Side-chain changes in a nanobody designed against SixA

The target was SixA, a bacterial phosphohistidine phosphatase. The site was formed mostly by loops, with a few helical residues, and mixed hydrophobic patches with charged side chains.

Target sequence: MRLYLMQHGKAKPKEVDPERNLSEEGVKEVERVAAFLEKAGIRVERIYHSGKRRAEQTAEIVAKHLGVEAKMAEGLDPLADIGIWAERLEKLDEDVMLVGHLPHLSRLANYLLSGNPDLDAVAFTFGGVVCLEREERKWRLLWAVRPEIVV

Starting nanobody sequence: QVQLQESGGGLVQAGDSLRLSCTTSGSTFSIIAMGWFRQAPGEEREFGASISRSGRTYYADSVKGRFTISRDNAKNTVYLQMNSLKAEDTAVYYCAALAGFGGLPNIEVLYWGQGTQVTVSS

Folding the sequences together gives this model.
């Protein structure tokens, strides 16, 4: 199975927008990445997000491009216990995208790859996507993309 | 949910050293990155330094070589050692809990401290 970990796009500061909706730049960058994933033929059964506005908006943009539904799920907040999704993912055989936040996404990715959530090997950025693959109970990094490298 | 308390600010002379501390309440200190920002009178709050969960550091050019950020996970505390202080270092210094480490500009502030005043007289 393939797992797509996406950090939400750039958001407005809380002082400007208390709900922290995506900035104009954040929307443009997420649209560019979503279009790239669509053109690459990326398919997922479901997109999950944290429920925070910035993650929800990011997930909905990608969902529109990939022709799937986005859903809120527990355990995707910035400081959530990584065990929640690590355990859930062991039982999933369908391809999914998680739209979330740092440090949670980084800690989850490093844990799946190495057993060490504090390994600082996989760099996330706003609107970036990291693709992991589980094969025979082992996780591997397949690729990572960032808005600045897609057209 | 996470509270940050700065201490160690005060009035010093140019060329002096000062050490700021920031103690974190709650159990999440070891899984968050920490930073120091500063705000001079009439200016925007600006990034000074950050330290990742694993101890990797980043500095603004204006403080690089003079300031050192460090952390003590046993004490839930982050420090800013400020050496060779200049009048232009006069500001309110804010501790910040950061979402993560993804390189610049991937710094997102989760929580702010209340700030501590540093005044450098010439």
């Amino acid at each position: 199975m393939r797992l797509y970990l996406m950090q939400h796009g750039k958001a407005k500061p809380k002082e400007v927008d208390p709900e922290r909706n995506l900035s104009e730049e954040g929307v443009k960058e997420v649209e560019r990445v979503a279009a790239f994933l669509e053109k690459a033929g990326i398919r997922v059964e479901r997109i999950y997000h944290s429920g925070k506005r910035r993650a929800e908006q990011t997930a909905e943009i990608v969902a529109k491009h990939l022709g799937v539904e986005a859903k809120m799920a527990e355990g995707l907040d910035p400081l959530a216990d990584i065990g929640i999704w690590a355990e859930r993912l062991e039982k999933l055989d369908e391809d999914v995208m998680l739209v979330g936040h740092l440090p949670h996404l980084s800690r989850l990715a490093n844990y799946l790859l190495s057993g060490n959530p504090d390994l600082d090997a996989v760099a996330f950025t706003f609107g970036g996507v990291v693709c992991l693959e589980r094969e025979e109970r082992k996780w591997r990094l397949l690729w990572a993309v960032r808005p600045e490298i897609v057209v | 949910q996470v509270q940050l308390q700065e201490s160690g600010g005060g009035l010093v002379q140019a060329g002096d050293s000062l050490r700021l501390s920031c103690t974190t309440s709650g159990s999440t200190f070891s899984i968050i990155a920490m930073g120091w920002f500063r705000q001079a009178p009439g200016e925007e709050r600006e990034f000074g330094a950050s330290i990742s969960r694993s101890g990797r550091t980043y500095y603004a050019d204006s403080v690089k070589g003079r300031f050192t950020i460090s952390r003590d996970n046993a004490k839930n505390t982050v420090y800013l050692q400020m050496n060779s202080l200049k009048a232009e270092d006069t500001a309110v210094y804010y501790c910040a809990a950061l979402a993560g480490f993804g390189g610049l500009p991937n710094i997102e502030v989760l929580y702010w401290g209340q700030g501590t005043q540093v005044t450098v007289s010439s």

All structures and binding effects were model predictions, and experiments might show otherwise. Residues were numbered sequentially along each chain, without an antibody scheme. Each variant was made from the best design so far, called the baseline, and compared with it. Residues belong to the binder unless identified as the target's.

(1) G102->A and Y111->F altered CDR3, where G102 had no steady partner and Y111 grazed target L79. Swapping them in left predicted binding about the same, and neither was kept. A102 also lacked a partner and F111 still grazed target L79, suggesting that the tyrosine hydroxyl contributed little.

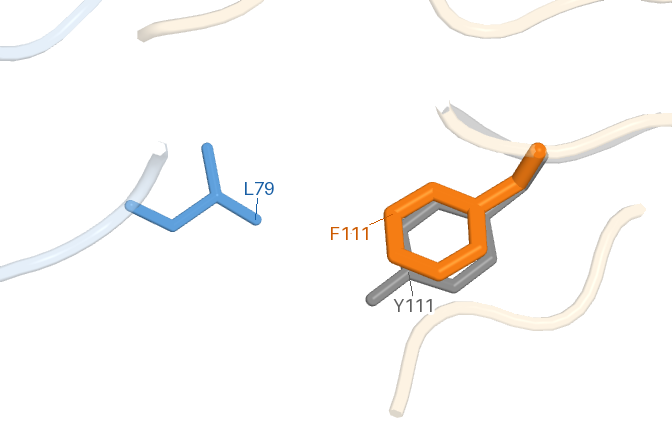
Y111->F beside target L79, with the old side chain in gray, the new in orange and the target in blue. Dashes in these pictures mark polar contacts in a single prediction; the text counts only contacts that most of the models share.

(2) R56->K changed a CDR2 residue with no lasting contact, and L110->I a CDR3 residue resting against target P78. The predicted change in binding was a large decrease. The variant could not be placed reliably on the target. Branching closer to the backbone may have fitted position 110 poorly, although that change was not tested alone.

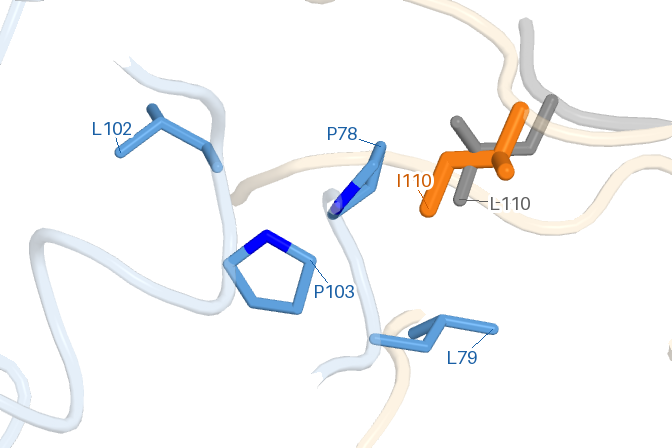
L110->I with target P78, L79, L102 and P103.

(3) I31->T replaced a CDR1 residue lying against target R107, while N106->T replaced a CDR3 residue that touched target F126 and hydrogen-bonded to the target F124 backbone. Given both, the variant was expected to bind less well than the baseline. Its binding position was uncertain. Threonine may have offered too little nonpolar surface at 31, too little reach at 106, or both.

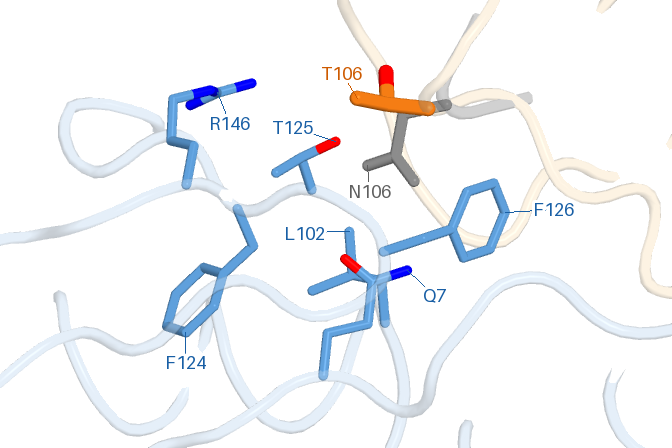
N106->T near target F124, T125 and F126.

(4) I31->S and A99->S put serines where the binder met target R107 and, through CDR3, target L102. They rendered the modelled binder less sticky toward the target. No dependable pose emerged, but small polar side chains plausibly made poor substitutes at these nonpolar contacts.

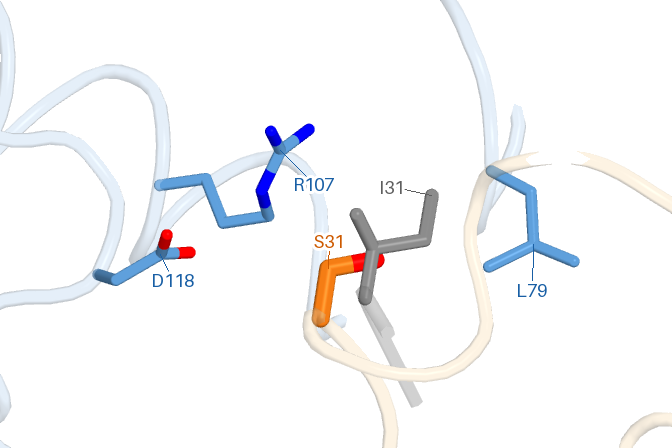
I31->S with target L79, R107 and D118.

(5) A99->Q and E108->Q both fell in CDR3. A99 touched target L102, while E108 lay against target R20 and F126 and formed salt bridges with target R20 and R54. The predicted effect on binding was strongly negative, and the pose was unresolved. Neutralizing a carboxylate paired with two arginines was a likely cost, though added bulk at 99 may have contributed.

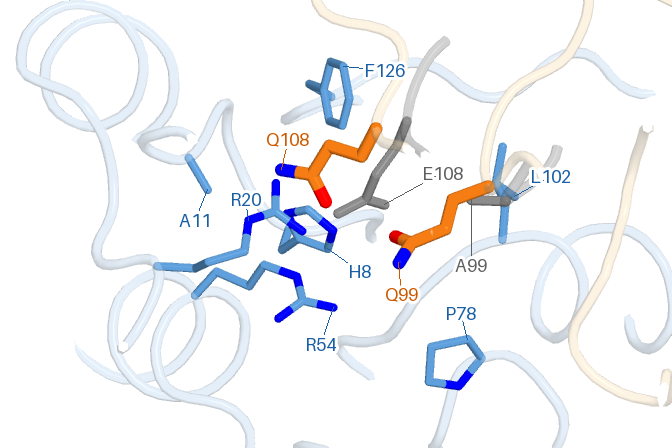
E108->Q and A99->Q laid onto the baseline pose, near target R20, R54, L102 and F126.

(6) P105->D replaced a CDR3 proline that had no steady target contact. Swapping in aspartate gave a stronger predicted binder, which became the baseline. D105 only brushed target F126, but N106 gained a hydrogen bond to that residue's backbone, and F101 lost contact with target D120. The benefit was probably indirect, with removal of the rigid proline letting the loop settle differently.

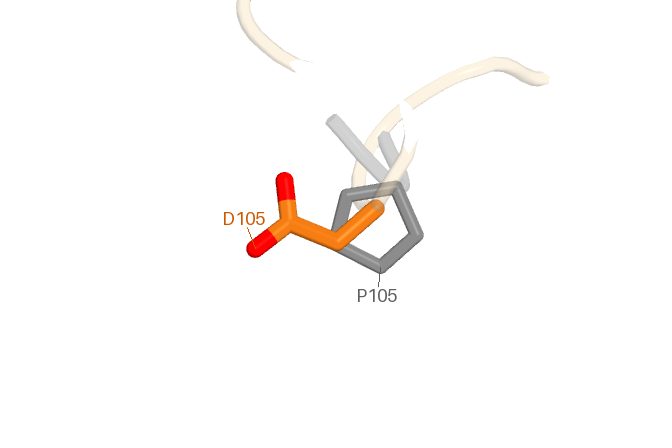
P105->D, with no target residue close enough to draw.

(7) S54->H changed a CDR2 residue that grazed target D120, and F101->Y a CDR3 residue now without a steady partner. Predicted binding increased, and both were carried forward. H54 lay against target D118 and D120 and hydrogen-bonded to the backbone of the former. Y101 settled among target L102, S106, D120 and A123, hydrogen-bonding to target S106 and the backbone of target V122 and F124. Framework W112 also reached target E15, while N106 lost its packing against target T125 and its bond to target F126. Both new rings probably helped by combining surface contact with hydrogen bonding, but their shares could not be separated.

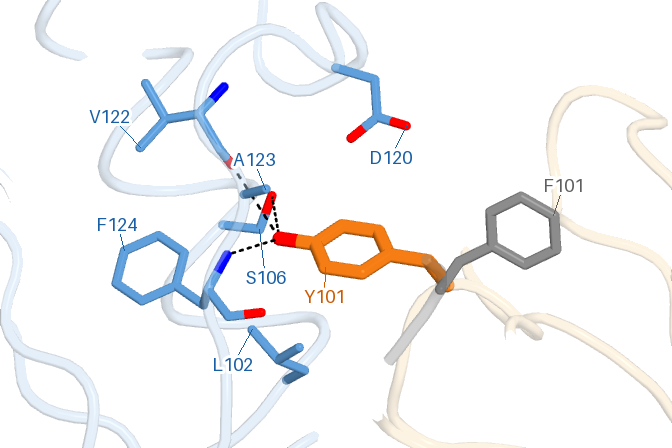
F101->Y among target L102, S106, D120, V122, A123 and F124.

(8) H54->Q removed the ring beside target D118 and D120, and L110->D replaced the leucine against target P78. With these changes, expected binding fell far short of the baseline. No reliable pose was found. A carboxylate on a hydrophobic patch pays for shedding its water, which may explain the loss, perhaps together with the missing histidine.

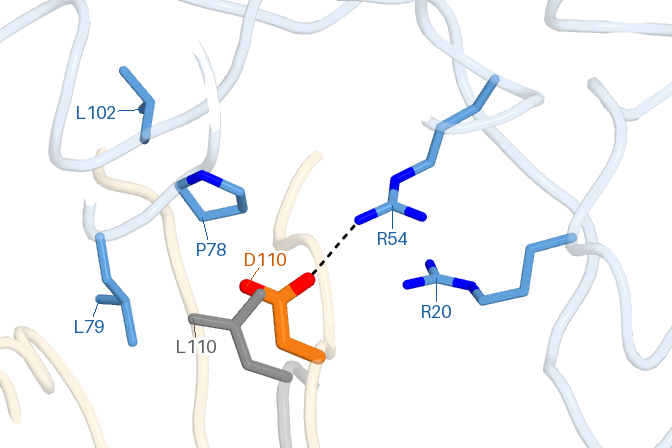
L110->D near target R54, P78, L79 and L102.

(9) G100->L, at a CDR3 glycine that grazed target L102, was paired with L110->D at the contact with target P78. The pair made the modelled binder much less sticky, and its placement was uncertain. A second large loss with D110 cast suspicion on that charge, although leucine at 100 could also have crowded the loop.

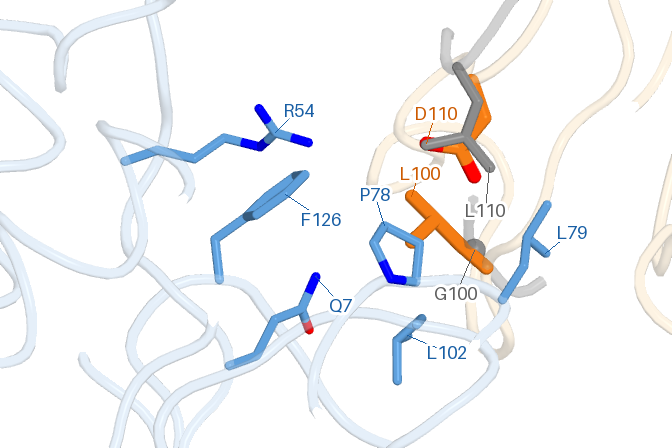
L110->D and G100->L near target P78, L79 and L102.

(10) N106->P and I107->L changed CDR3 neighbours. N106 hydrogen-bonded to target Q7 and the target F124 backbone and lay against target F126, which I107 only brushed. The computed effect on binding was strongly negative, with no trustworthy pose. Proline lacks hydrogen-bond donors and restricts the backbone, making it the likelier cause, though it was not isolated.

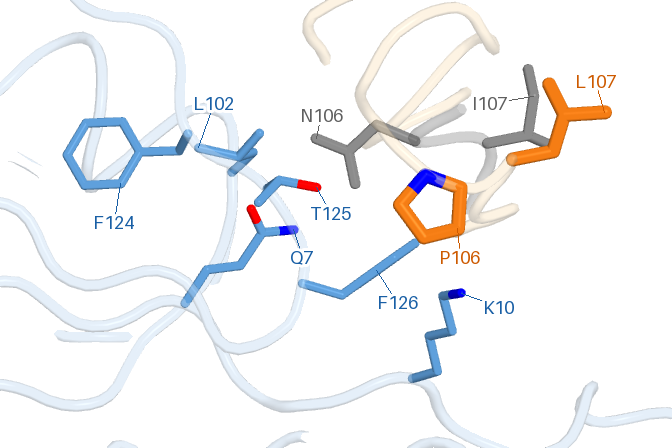
N106->P and I107->L laid onto the baseline pose, near target Q7, F124 and F126.

(11) N106->Y alone replaced the asparagine that engaged target Q7, F124 and F126. Swapping in tyrosine left a weaker predicted binder. Y106 made neither hydrogen bond and only skimmed target F126, suggesting that a compact amide suited these polar partners better than a large ring.

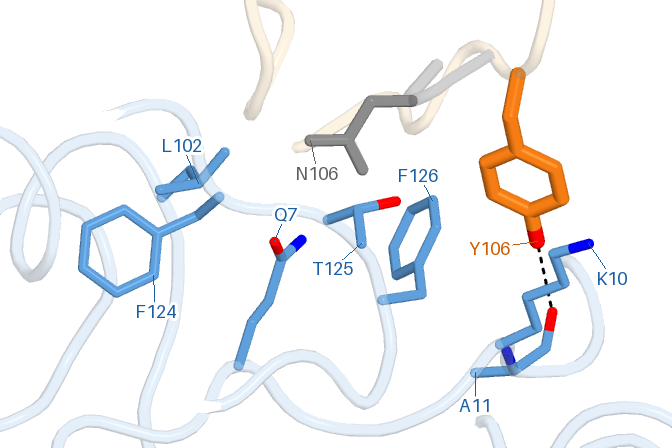
N106->Y near target Q7, F124, T125 and F126.

(12) I107->N altered a light contact with target F126, and L110->I the contact with target P78. The predicted change in binding was a decrease. N107 still grazed target F126 and I110 met both target P78 and L79, but Y101 lost its hydrogen bond to target S106. Isoleucine at 110 had now accompanied two losses, so its extra contact may have come at the cost of shifting the loop, although N107 could share the responsibility.

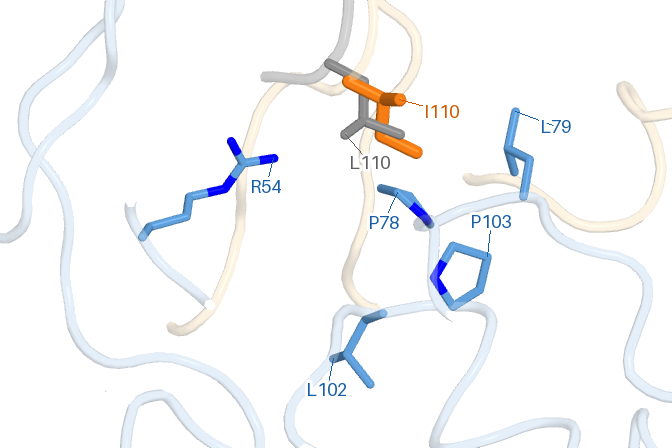
L110->I near target P78, L79 and L102.

(13) R53->S removed a CDR2 arginine that hydrogen-bonded to the target P117 backbone and lay against target R107, also positively charged. G103->D changed a CDR3 residue without steady contacts. Given both, the variant was expected to surpass the baseline in binding, and it became the new baseline. Neither new residue held a target contact, but R56 gained a salt bridge with target D120, while W112 lost its packing against target E15. Relief of charge repulsion was a plausible reason, though an indirect effect of D103 remained possible.

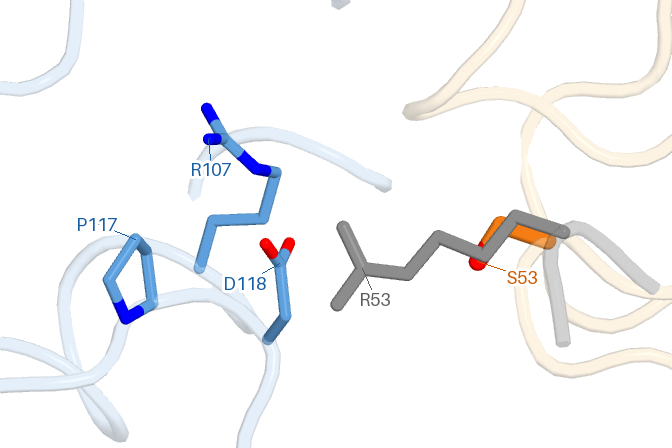
R53->S with target R107, P117 and D118.

(14) Y101->F and N106->D altered two hydrogen-bonding residues. Y101 touched target L102 and A123 and bonded to the backbone of target V122 and F124, while N106 now bonded to target T125. The changes rendered the modelled binder far less sticky. F101 had no steady contact, H54 lost its contact with target D120, and A99 gained one with target L102. D106 kept its hydrogen bond and added a salt bridge with target R146, which apparently could not offset the loss of the tyrosine's anchoring.

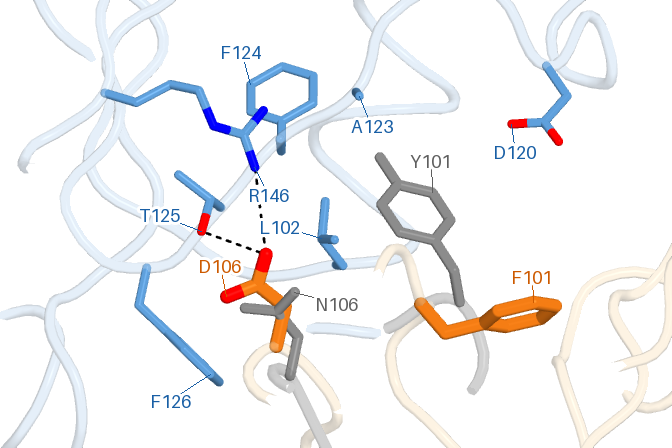
Y101->F and N106->D near target L102, A123, F124, T125 and R146.

(15) T28->N and I32->L altered CDR1, where T28 rested against target L79 and I32 only brushed target L79 and P103. The predicted effect on binding was positive, and both entered the baseline. N28 retained the contact with target L79, while L32 sat firmly against target L79 and P103. Leucine's shape probably fitted this nonpolar patch better, though neither change was tested alone.

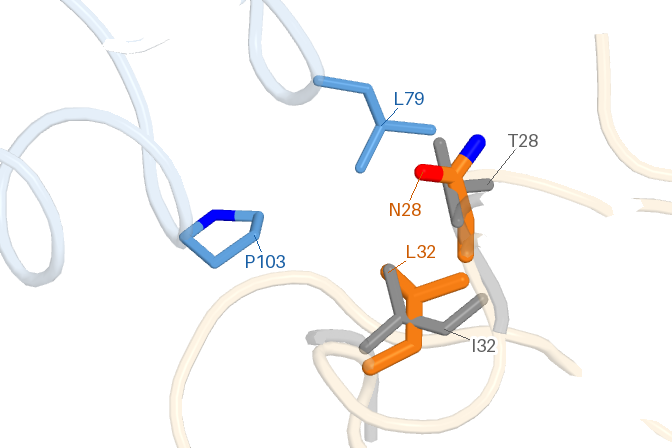
I32->L and T28->N with target L79 and P103.

(16) H54->K replaced the histidine at target D118 and D120. E108->W replaced the glutamate that paired with target R20 and R54, hydrogen-bonded to target H8 and touched target F126. Swapping them in left a far weaker predicted binder with no reliable pose. As in variant 5, losing the carboxylate probably mattered, though tryptophan's bulk and the lysine may have added to the cost.

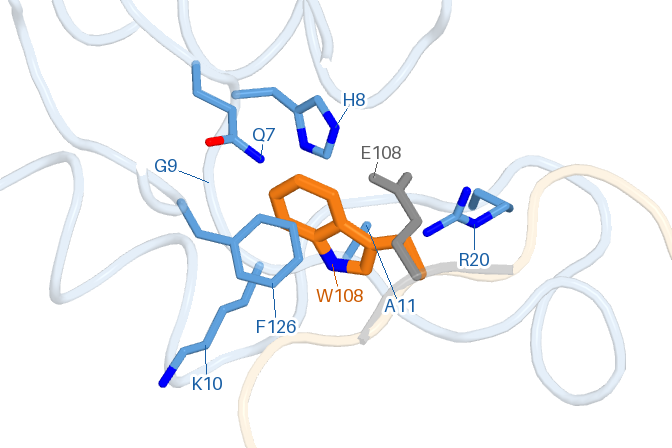
E108->W laid onto the baseline pose, near target H8, R20 and F126.

(17) G100->E alone added a side chain at the glycine grazing target L102. Computed binding showed a large decrease. E100 pressed against target L102 and Y111 against target L79, but L32 lost contact with target P103 and Y101 lost its bond to the target F124 backbone. Bulk and charge beside a hydrophobic residue probably displaced more useful contacts.

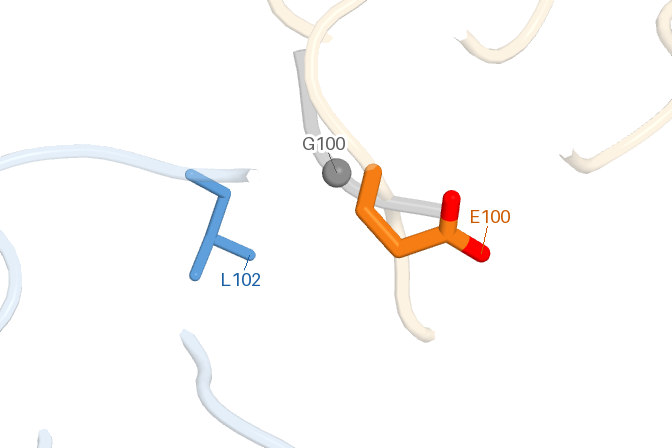
G100->E beside target L102.

Variant 15 was the best design overall, with a confidently modelled interface and far better predicted binding than the start. It carried T28->N, I32->L, R53->S, S54->H, F101->Y, G103->D and P105->D.

Final sequence: QVQLQESGGGLVQAGDSLRLSCTTSGSNFSILAMGWFRQAPGEEREFGASISSHGRTYYADSVKGRFTISRDNAKNTVYLQMNSLKAEDTAVYYCAALAGYGDLDNIEVLYWGQGTQVTVSS

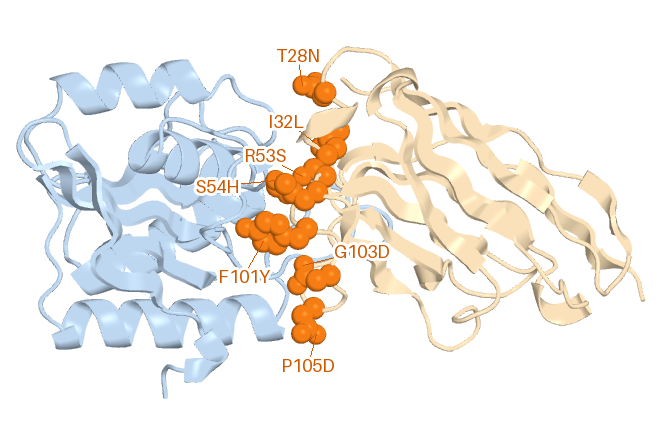
The final complex, with the target in pale blue, the binder in pale orange and side chains that differ from the start as orange spheres.

The predictions favored an interface carried mainly by CDR3. It used tyrosine at 101 to hydrogen-bond with the backbone of target V122 and F124, a compact neutral amide at 106 beside target T125 and F126, glutamate at 108 to pair with target R20 and R54, and leucine at 110 against target P78. Aspartate was preferred over proline at 105. In support, nonpolar I31 and L32 covered target L79, P103 and R107, and histidine at 54 engaged target D118 and D120.

The predictions disfavored glutamate in place of the glycine at 100 and a large ring at 106, each tested alone. Paired changes argued, less directly, against removing the hydroxyl at 101 or the charge at 108, placing aspartate or isoleucine at 110, putting a small polar residue at 31, and keeping a positive charge at 53 beside target R107. A new contact was not enough to improve predicted binding, particularly when Y101 lost hydrogen bonds in exchange.